Engineer: The surface this nanobody covers is a patch of strand, loop and neighbouring helix on methylglyoxal synthase from Leptospira interrogans.

The target is: MKEVSVPAIKRIVLIAHDNRKEDLVNWVKTHREILSKHQLYGTGTTGKLISEETELPVYRFLSGPLGGDQQIGAKIAEGDLDIVIFFWDPLTAQPHDPDVKALLRIAVLYNVPMACNRSTADYMISSPQFTKTYKKILLSYNTKVKKD

The starting binder, our first baseline, is: EVQLLESGGGEVQPGGSLRLSCAASGFELSWYFASWYRQAPGKQREWVSTILINGTTTYAESVKGRFTISRDNAKNTLYLQMSSLRAEDTAVYYCARSIYFGEDDPGGDDDVWGQGTLVTVKP

This is the structural model for those sequences.
Amino acid sequence: MKEVSVPAIKRIVLIAHDNRKEDLVNWVKTHREILSKHQLYGTGTTGKLISEETELPVYRFLSGPLGGDQQIGAKIAEGDLDIVIFFWDPLTAQPHDPDVKALLRIAVLYNVPMACNRSTADYMISSPQFTKTYKKILLSYNTKVKKD
Amino acid sequence: EVQLLESGGGEVQPGGSLRLSCAASGFELSWYFASWYRQAPGKQREWVSTILINGTTTYAESVKGRFTISRDNAKNTLYLQMSSLRAEDTAVYYCARSIYFGEDDPGGDDDVWGQGTLVTVKP
Repeated sequence: MKEVSVPAIKRIVLIAHDNRKEDLVNWVKTHREILSKHQLYGTGTTGKLISEETELPVYRFLSGPLGGDQQIGAKIAEGDLDIVIFFWDPLTAQPHDPDVKALLRIAVLYNVPMACNRSTADYMISSPQFTKTYKKILLSYNTKVKKD
Repeated sequence: EVQLLESGGGEVQPGGSLRLSCAASGFELSWYFASWYRQAPGKQREWVSTILINGTTTYAESVKGRFTISRDNAKNTLYLQMSSLRAEDTAVYYCARSIYFGEDDPGGDDDVWGQGTLVTVKP
């Protein structure tokens, strides 16, 4: 097993299926003060919506049709994302919505915290580790990690 | 009032260096993405460089390796250190504040802009 340092200023990606975008925006508004201290990322339309509704800076990956979810997966594998907030829709998914299974798999593989609903996100943002440097453990099948 | 004020432009010989400054007032610069853009005569404004909240820097390919963006949070000031200047770098340089930055966003809709500072690289 290998320890990897997670910085105090987190790189947080905010993702939602179309029908969950309002819920995600409301969660971000509720926690605006804490989130404003972190580096936020989003897919194209989700990132834009969050920045417009909350006035928080959001780095936009490509939109879903242009490969945004694949960019997120690559960033997770490279150790460049610290937290995933992904409010997915269990009832109705659009063709352009991010792939839940693909993102879940890569987050599990690289031990990246992932919240898929409001309750989990609330527990996560309440943790002291959300705002502090801490060390996470990578499993033995992850033999190459770029960052300390 | 929320303002950005550029300075440091001027004339320079090819291969020379200049340092541009952008003083922010009325807001904390470190709470936003901050960018430099430039507009040459008769051309569309083009993105030059951005610094993110966590200090990560990004550059247009045409300036990578020659320009360095930085931010001094204590002075609430953004900088662009330009070196190895070329004639094609002649432009009015603008600093801007943005609440988003995207790889498929061509820019131009940042919410606060400076008035610009002219950089002329003599032929």

Analyst: The binder's CDR3 pairs with the backbone of target Val58 and Arg60, CDR1 rests on target Pro57 to Tyr59, and CDR2 meets target Gln39. Numbering is sequential along each chain, not an antibody scheme. Every structure and effect on binding here is computed, not measured.

Engineer: Binder Leu52, in CDR2, lies against target Gln39 and Tyr59. Is L52K predicted to strengthen or weaken binding?

Analyst: Predicted to weaken it. The binder has no reliable placement, perhaps because a charge is costly where leucine covers an aromatic ring.

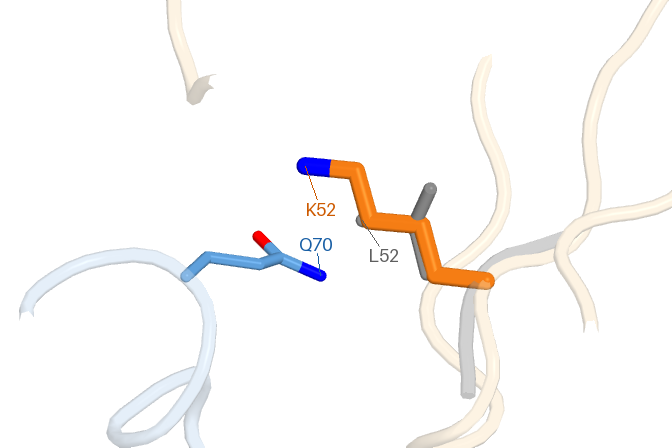
L52K near target Gln70, with the old binder overlaid on the new pose, the old side chain gray, the new one orange and the target blue. The close-ups each come from a single predicted structure, whose polar contacts are dashed; the discussion ignores those that don't recur across predictions.

Engineer: Binder Ile53 has a backbone hydrogen bond with target Gln39 and touches Pro57. Binder Ile99, in CDR3, touches target Ser51 and Glu55 and pairs with Val58. Is I53F with I99L a gain, a loss or neutral?

Analyst: Neutral in the prediction, so the baseline stands. Phe53 adds target Tyr41 but gives up the hydrogen bond, and Leu99 leaves Ser51. The gains and losses may cancel.

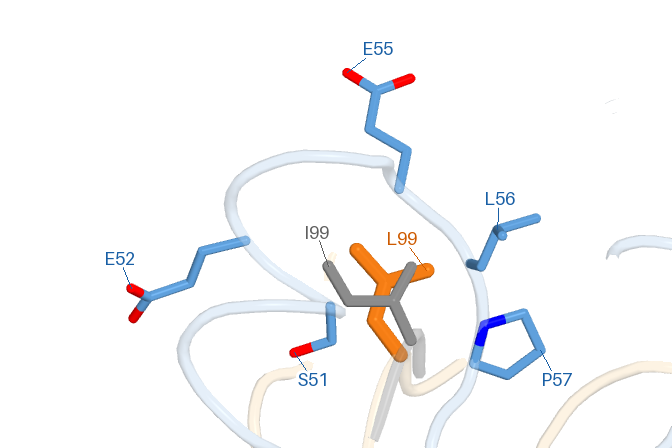
I99L beside target Ser51, Glu55 and Pro57.

Engineer: In CDR1, Trp31 grazes target Pro57, and Phe33 covers target Pro57, Val58 and Tyr59. How would you categorise W31F with F33I?

Analyst: Affinity-neutral, as modelled, and neither is kept. Ile33 still reaches Pro57 and Tyr59, which suggests a branched hydrophobic side chain can do much of the ring's work.

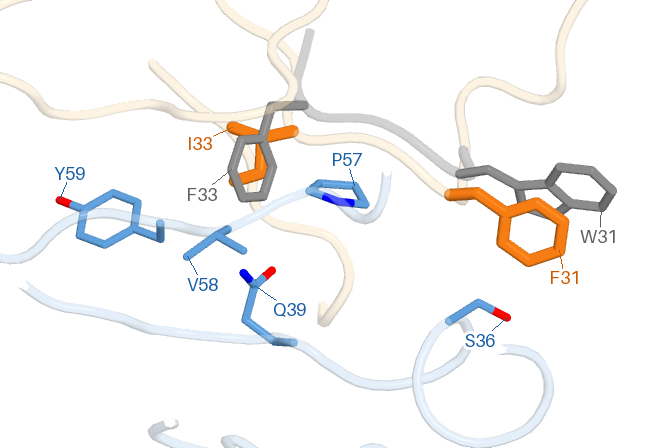
W31F and F33I beside target Ser36, Pro57 and Tyr59.

Engineer: In CDR3, Tyr100 leans on target Arg60, while Phe101 touches target Tyr59 and pairs with the Val58 and Arg60 backbone. Would Y100Q with F101W bind weaker or stronger?

Analyst: Weaker, the prediction says. No dependable complex emerges. Either substitution could disturb the backbone pairing.

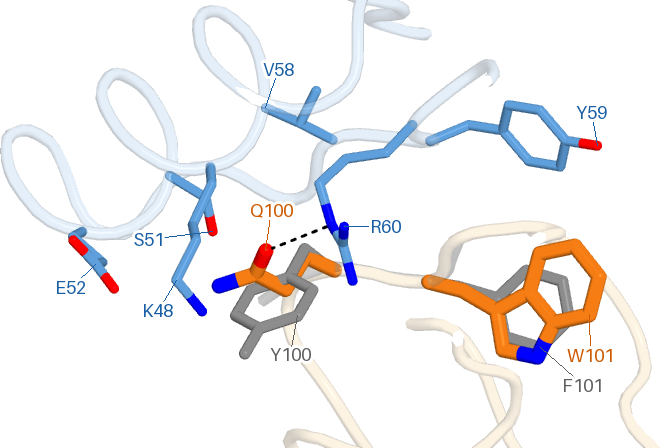
Y100Q and F101W beside target Val58, Tyr59 and Arg60.

Engineer: Binder Gly102 skims target Arg60, and binder Glu103 touches and hydrogen-bonds to target Tyr59. Is binding better with G102Y and E103Y?

Analyst: No, it is predicted to be worse, and the pose is uncertain. Two added rings may crowd this stretch of CDR3.

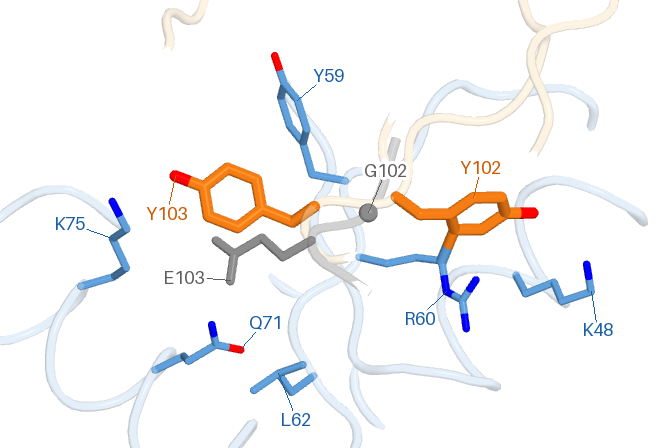
G102Y and E103Y near target Tyr59, Arg60 and Leu62.

Engineer: Binder Asn54 meets target Gln39 through packing and a backbone hydrogen bond, and Tyr100 still rests on target Arg60. Does N54L with Y100E impair binding?

Analyst: Yes, predicted binding is impaired. Without a trustworthy pose, the contacts cannot say which substitution is responsible.

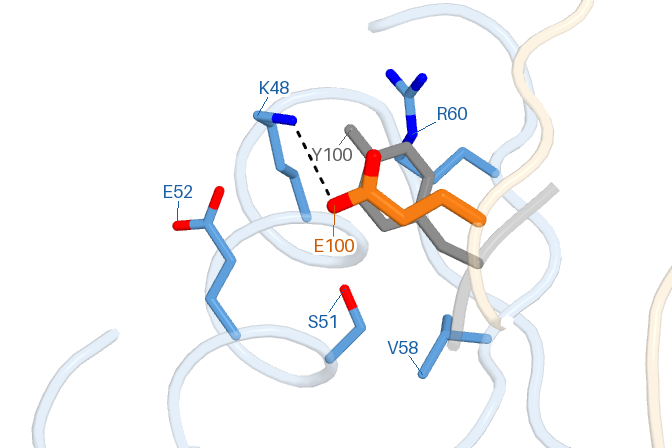
Y100E near target Lys48, Ser51 and Arg60.

Engineer: At those same contacts with target Gln39 and Arg60, is N54D with Y100D predicted to strengthen or weaken binding?

Analyst: To weaken it, again with no settled placement. An acid near target Arg60 might seem attractive, but complementary charge is apparently not enough in either pair.

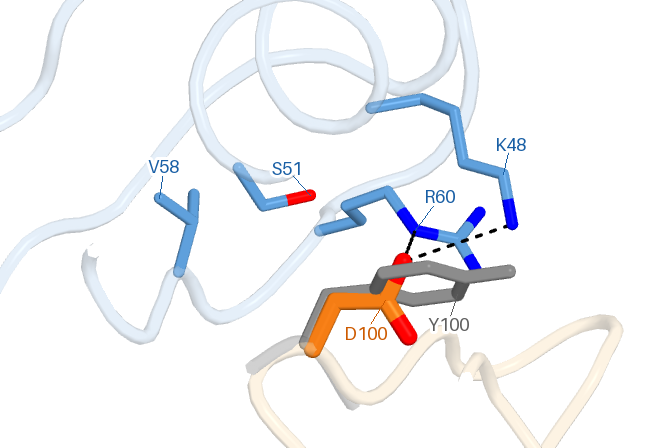
Y100D near target Lys48, Val58 and Arg60.

Engineer: Binder Ile99 touches target Ser51 and Glu55, next to Tyr100 on target Arg60. Label I99L with Y100L as gain, loss or neutral.

Analyst: A large predicted gain, and both enter the baseline. Leu99 lies on target Glu55 and Pro57 and keeps its backbone pairing, while Leu100 settles against target Lys48, Ser51 and Val58. Leucine plausibly suits the valine and the lysine's hydrocarbon stem, though neither substitution is tested alone.

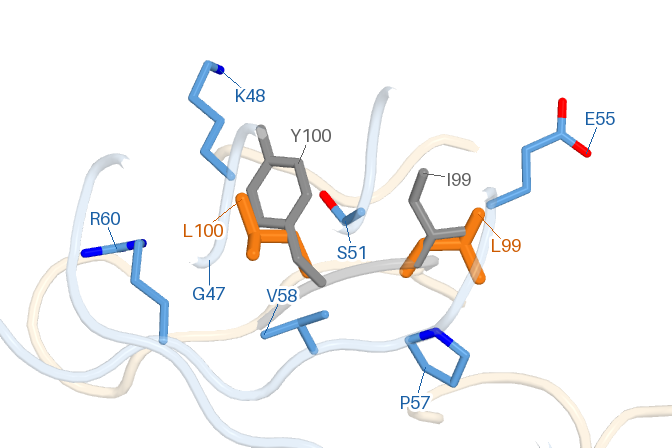
I99L and Y100L among target Lys48, Ser51, Glu55, Pro57 and Val58.

Engineer: Binder Leu99 now holds target Glu55 and Pro57, while binder Asp105 only brushes target Arg60. How would you categorise L99G with D105E?

Analyst: Strongly affinity-reducing, by prediction, with no credible pose. Glycine removes the side chain and may loosen the backbone that pairs with the target, although D105E could contribute.

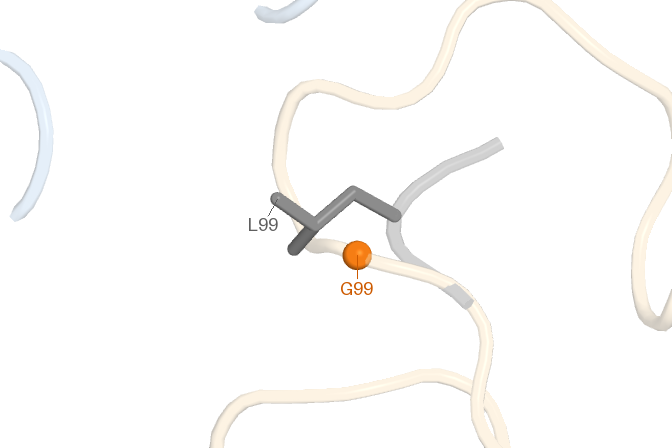
L99G, with the old binder overlaid on the new pose.

Engineer: Binder Trp31 hardly reaches target Pro57, and Ser98 in CDR3 has no consistent target contact. Would W31R with S98A bind weaker than the baseline, or stronger?

Analyst: Stronger is the expectation, and both are carried forward. The contacts don't explain it: Ala98 makes no lasting contact either, and Arg31 sits near target Arg32, a like charge.

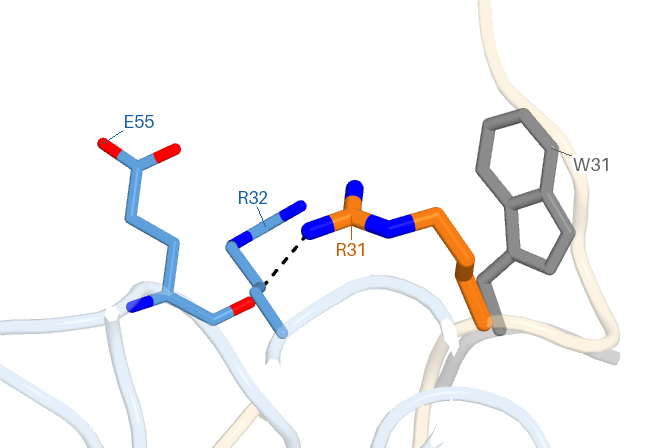
W31R near target Arg32 and Glu55.

Engineer: Binder Phe101 pairs with the target backbone and rests on Tyr59, while Gly102 skims target Arg60. Is binding better with F101W and G102S?

Analyst: No, computed binding is worse. Trp101 keeps the same partners and Ser102 only grazes target Arg60 and Leu62, but binder Leu52 loses target Gln39 and binder Leu100 loses target Ser51. The pair may shift how the binder sits.

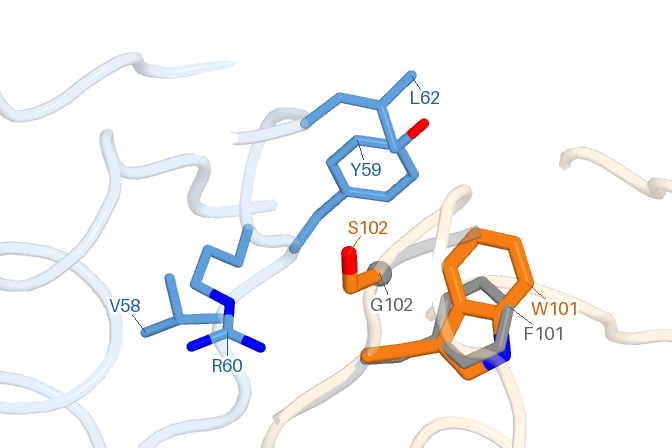
F101W and G102S beside target Tyr59, Arg60 and Leu62.

Engineer: Binder Phe33 covers target Pro57 to Tyr59, and Leu99 touches target Glu55 and Pro57. Does F33V with L99M impair binding?

Analyst: Yes, severely in the prediction, and no clear docking remains. Changing both side chains around target Pro57 may spoil their fit.

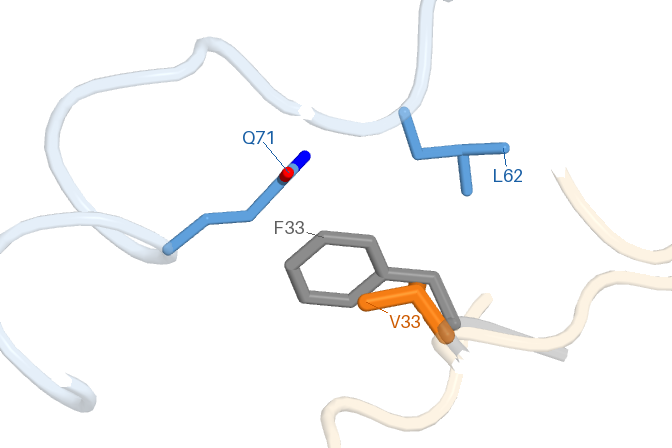
F33V near target Leu62 and Gln71, with the old binder overlaid on the new pose.

Engineer: Back at binder Leu52, against target Gln39 and Tyr59, is L52Y predicted to strengthen or weaken binding?

Analyst: To weaken it greatly, leaving the pose unresolved. Taken with the lysine result, this suggests a space suited to a compact, nonpolar side chain.

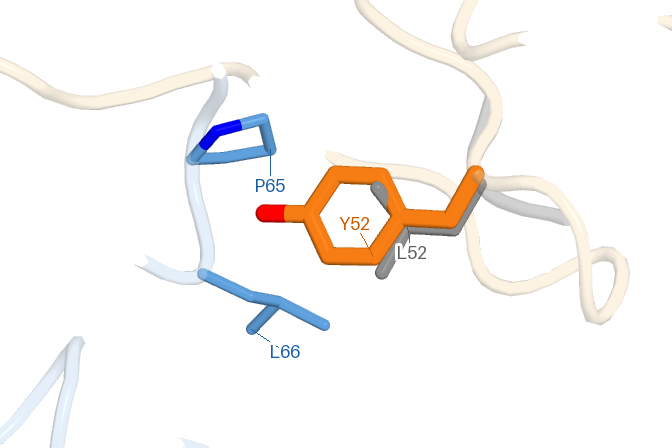
L52Y near target Pro65 and Leu66, with the old binder overlaid on the new pose.

Engineer: F33K replaces the binder ring lying over target Pro57, Val58 and Tyr59. Gain, loss or neutral?

Analyst: A large predicted loss, with no convincing placement. Lysine probably brings a charge onto a surface that needs hydrophobic cover.

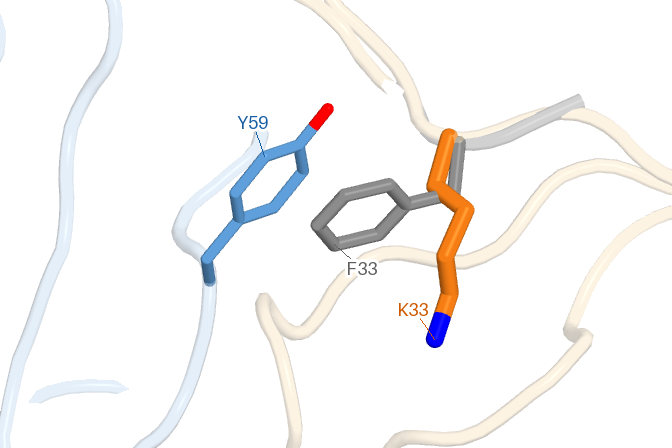
F33K near target Tyr59, with the old binder overlaid on the new pose.

Engineer: Binder Leu52 touches target Gln39 and Tyr59, and Leu100 now touches target Lys48, Ser51, Val58 and Arg60. Categorise L52D with L100S.

Analyst: Sharply affinity-reducing, as computed. Asp52 loses its hold on the target, and neighbouring Ile53 lets go of Gln39. Ser100 hydrogen-bonds to Arg60 but leaves the other partners. Lost nonpolar packing in both loops is a likely cause.

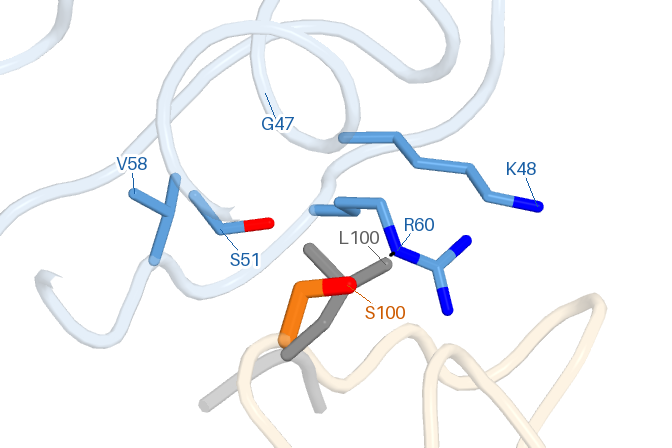
L100S beside target Lys48, Val58 and Arg60.

Engineer: Binder Asn54 sits against target Gln39 with a backbone hydrogen bond. Would N54S bind weaker or stronger?

Analyst: Probably neither; predicted binding is roughly equal, so Asn54 stays. Serine keeps both interactions, suggesting the asparagine amide is dispensable.

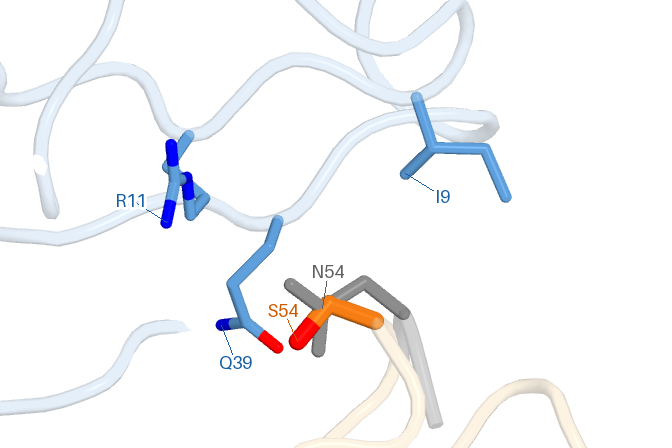
N54S beside target Ile9, Arg11 and Gln39.

Engineer: With binder Leu100 against target Lys48, Ser51, Val58 and Arg60, is binding better with L100S alone?

Analyst: No, probably worse, though the prediction leaves some doubt. Serine's hydrogen bond to Arg60 may not repay the lost packing. The much larger drop alongside L52D suggests that the aspartate does harm of its own.

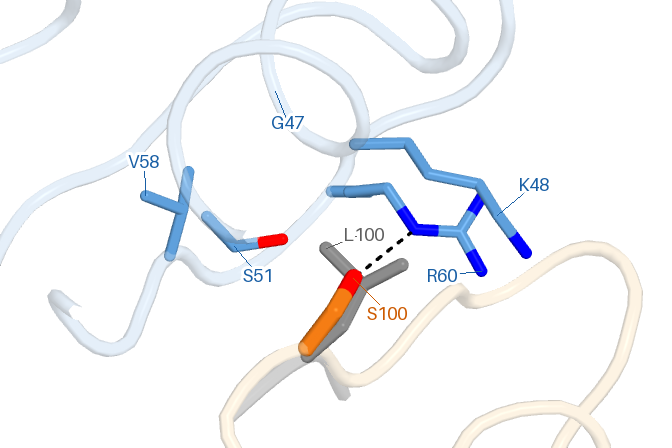
L100S among target Lys48, Ser51, Val58 and Arg60.

Engineer: Binder Gly102 makes only glancing contact with target Arg60. Does G102S alone impair binding?

Analyst: No, it improves predicted binding and joins the baseline. Ser102 rests against Arg60 and hydrogen-bonds to its backbone, plausibly securing the paired stretch. Binder Asp104 trades a salt bridge with Arg60 for a hydrogen bond to target Gln71. This also points to F101W as the liability when the two come together.

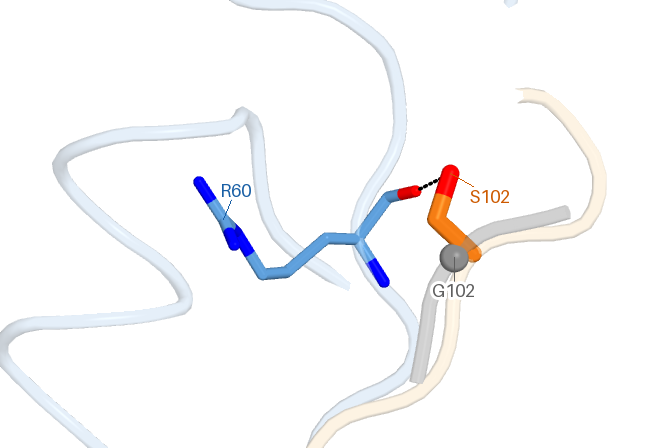
G102S beside target Arg60.

Engineer: Binder Asn54 still holds target Gln39, and Leu100 spans target Lys48, Ser51, Val58 and Arg60. Is N54D with L100A predicted to strengthen or weaken binding?

Analyst: To weaken it greatly. Asp54 scarcely reaches Gln39, binder Ile53 loses that residue, and Ala100 keeps only Arg60. A new salt bridge from binder Asp109 to target Lys48 apparently cannot make up for loosening both sites.

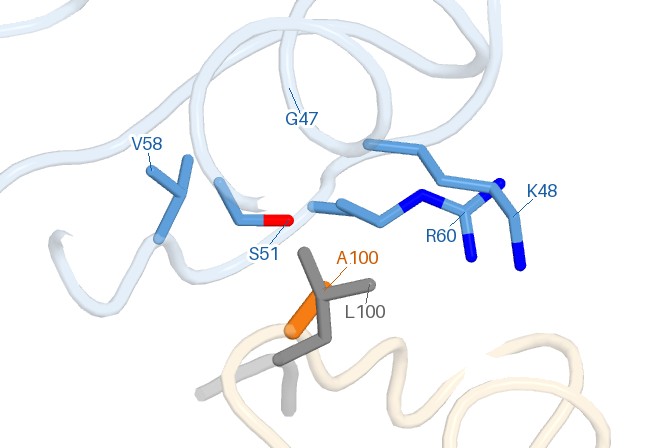
L100A among target Lys48, Ser51, Val58 and Arg60.

Engineer: Which design comes out best overall?

Analyst: The one carrying W31R, S98A, I99L, Y100L and G102S. It is predicted to bind far better than the start, with a confidently modelled interface.

Its sequence is: EVQLLESGGGEVQPGGSLRLSCAASGFELSRYFASWYRQAPGKQREWVSTILINGTTTYAESVKGRFTISRDNAKNTLYLQMSSLRAEDTAVYYCARALLFSEDDPGGDDDVWGQGTLVTVKP

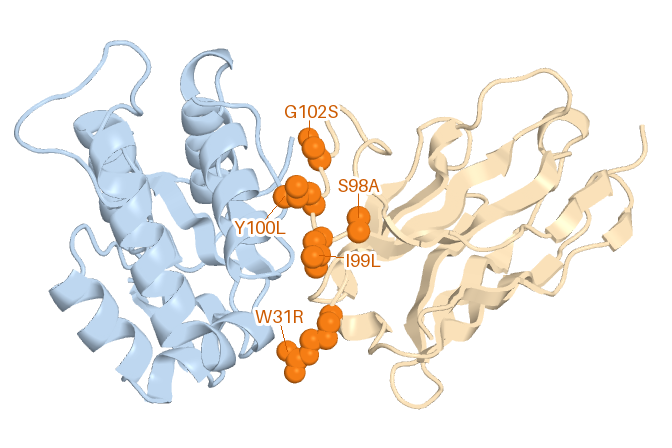
The whole final complex, with the target pale blue, the binder pale orange and the side chains that differ from the start as orange spheres.

Engineer: What does this target want from a binder?

Analyst: The predictions favor CDR3 backbone pairing with target Val58 and Arg60, surrounded by well-fitted hydrophobic side chains. On the binder, that means leucines at 99 and 100, Phe101 against target Tyr59, and a small hydrogen-bonding serine at 102. Binder position 33 needs nonpolar cover for target Pro57 and Tyr59, from phenylalanine or perhaps isoleucine. Leucine suits binder position 52, while 53 and 54 hold target Gln39, with asparagine or serine serving at 54. Binder Arg31 and Ala98 are favored as a pair, for no evident reason.

The predictions disfavor lysine at binder position 33, charge or a bulky ring at 52, and probably tryptophan at 101 and small or polar residues at 100. Glycine at 99 and tyrosines at 102 and 103 are suspect too, though seen only in double substitutions. Above all, they favor adding polar contacts while leaving the hydrophobic packing intact.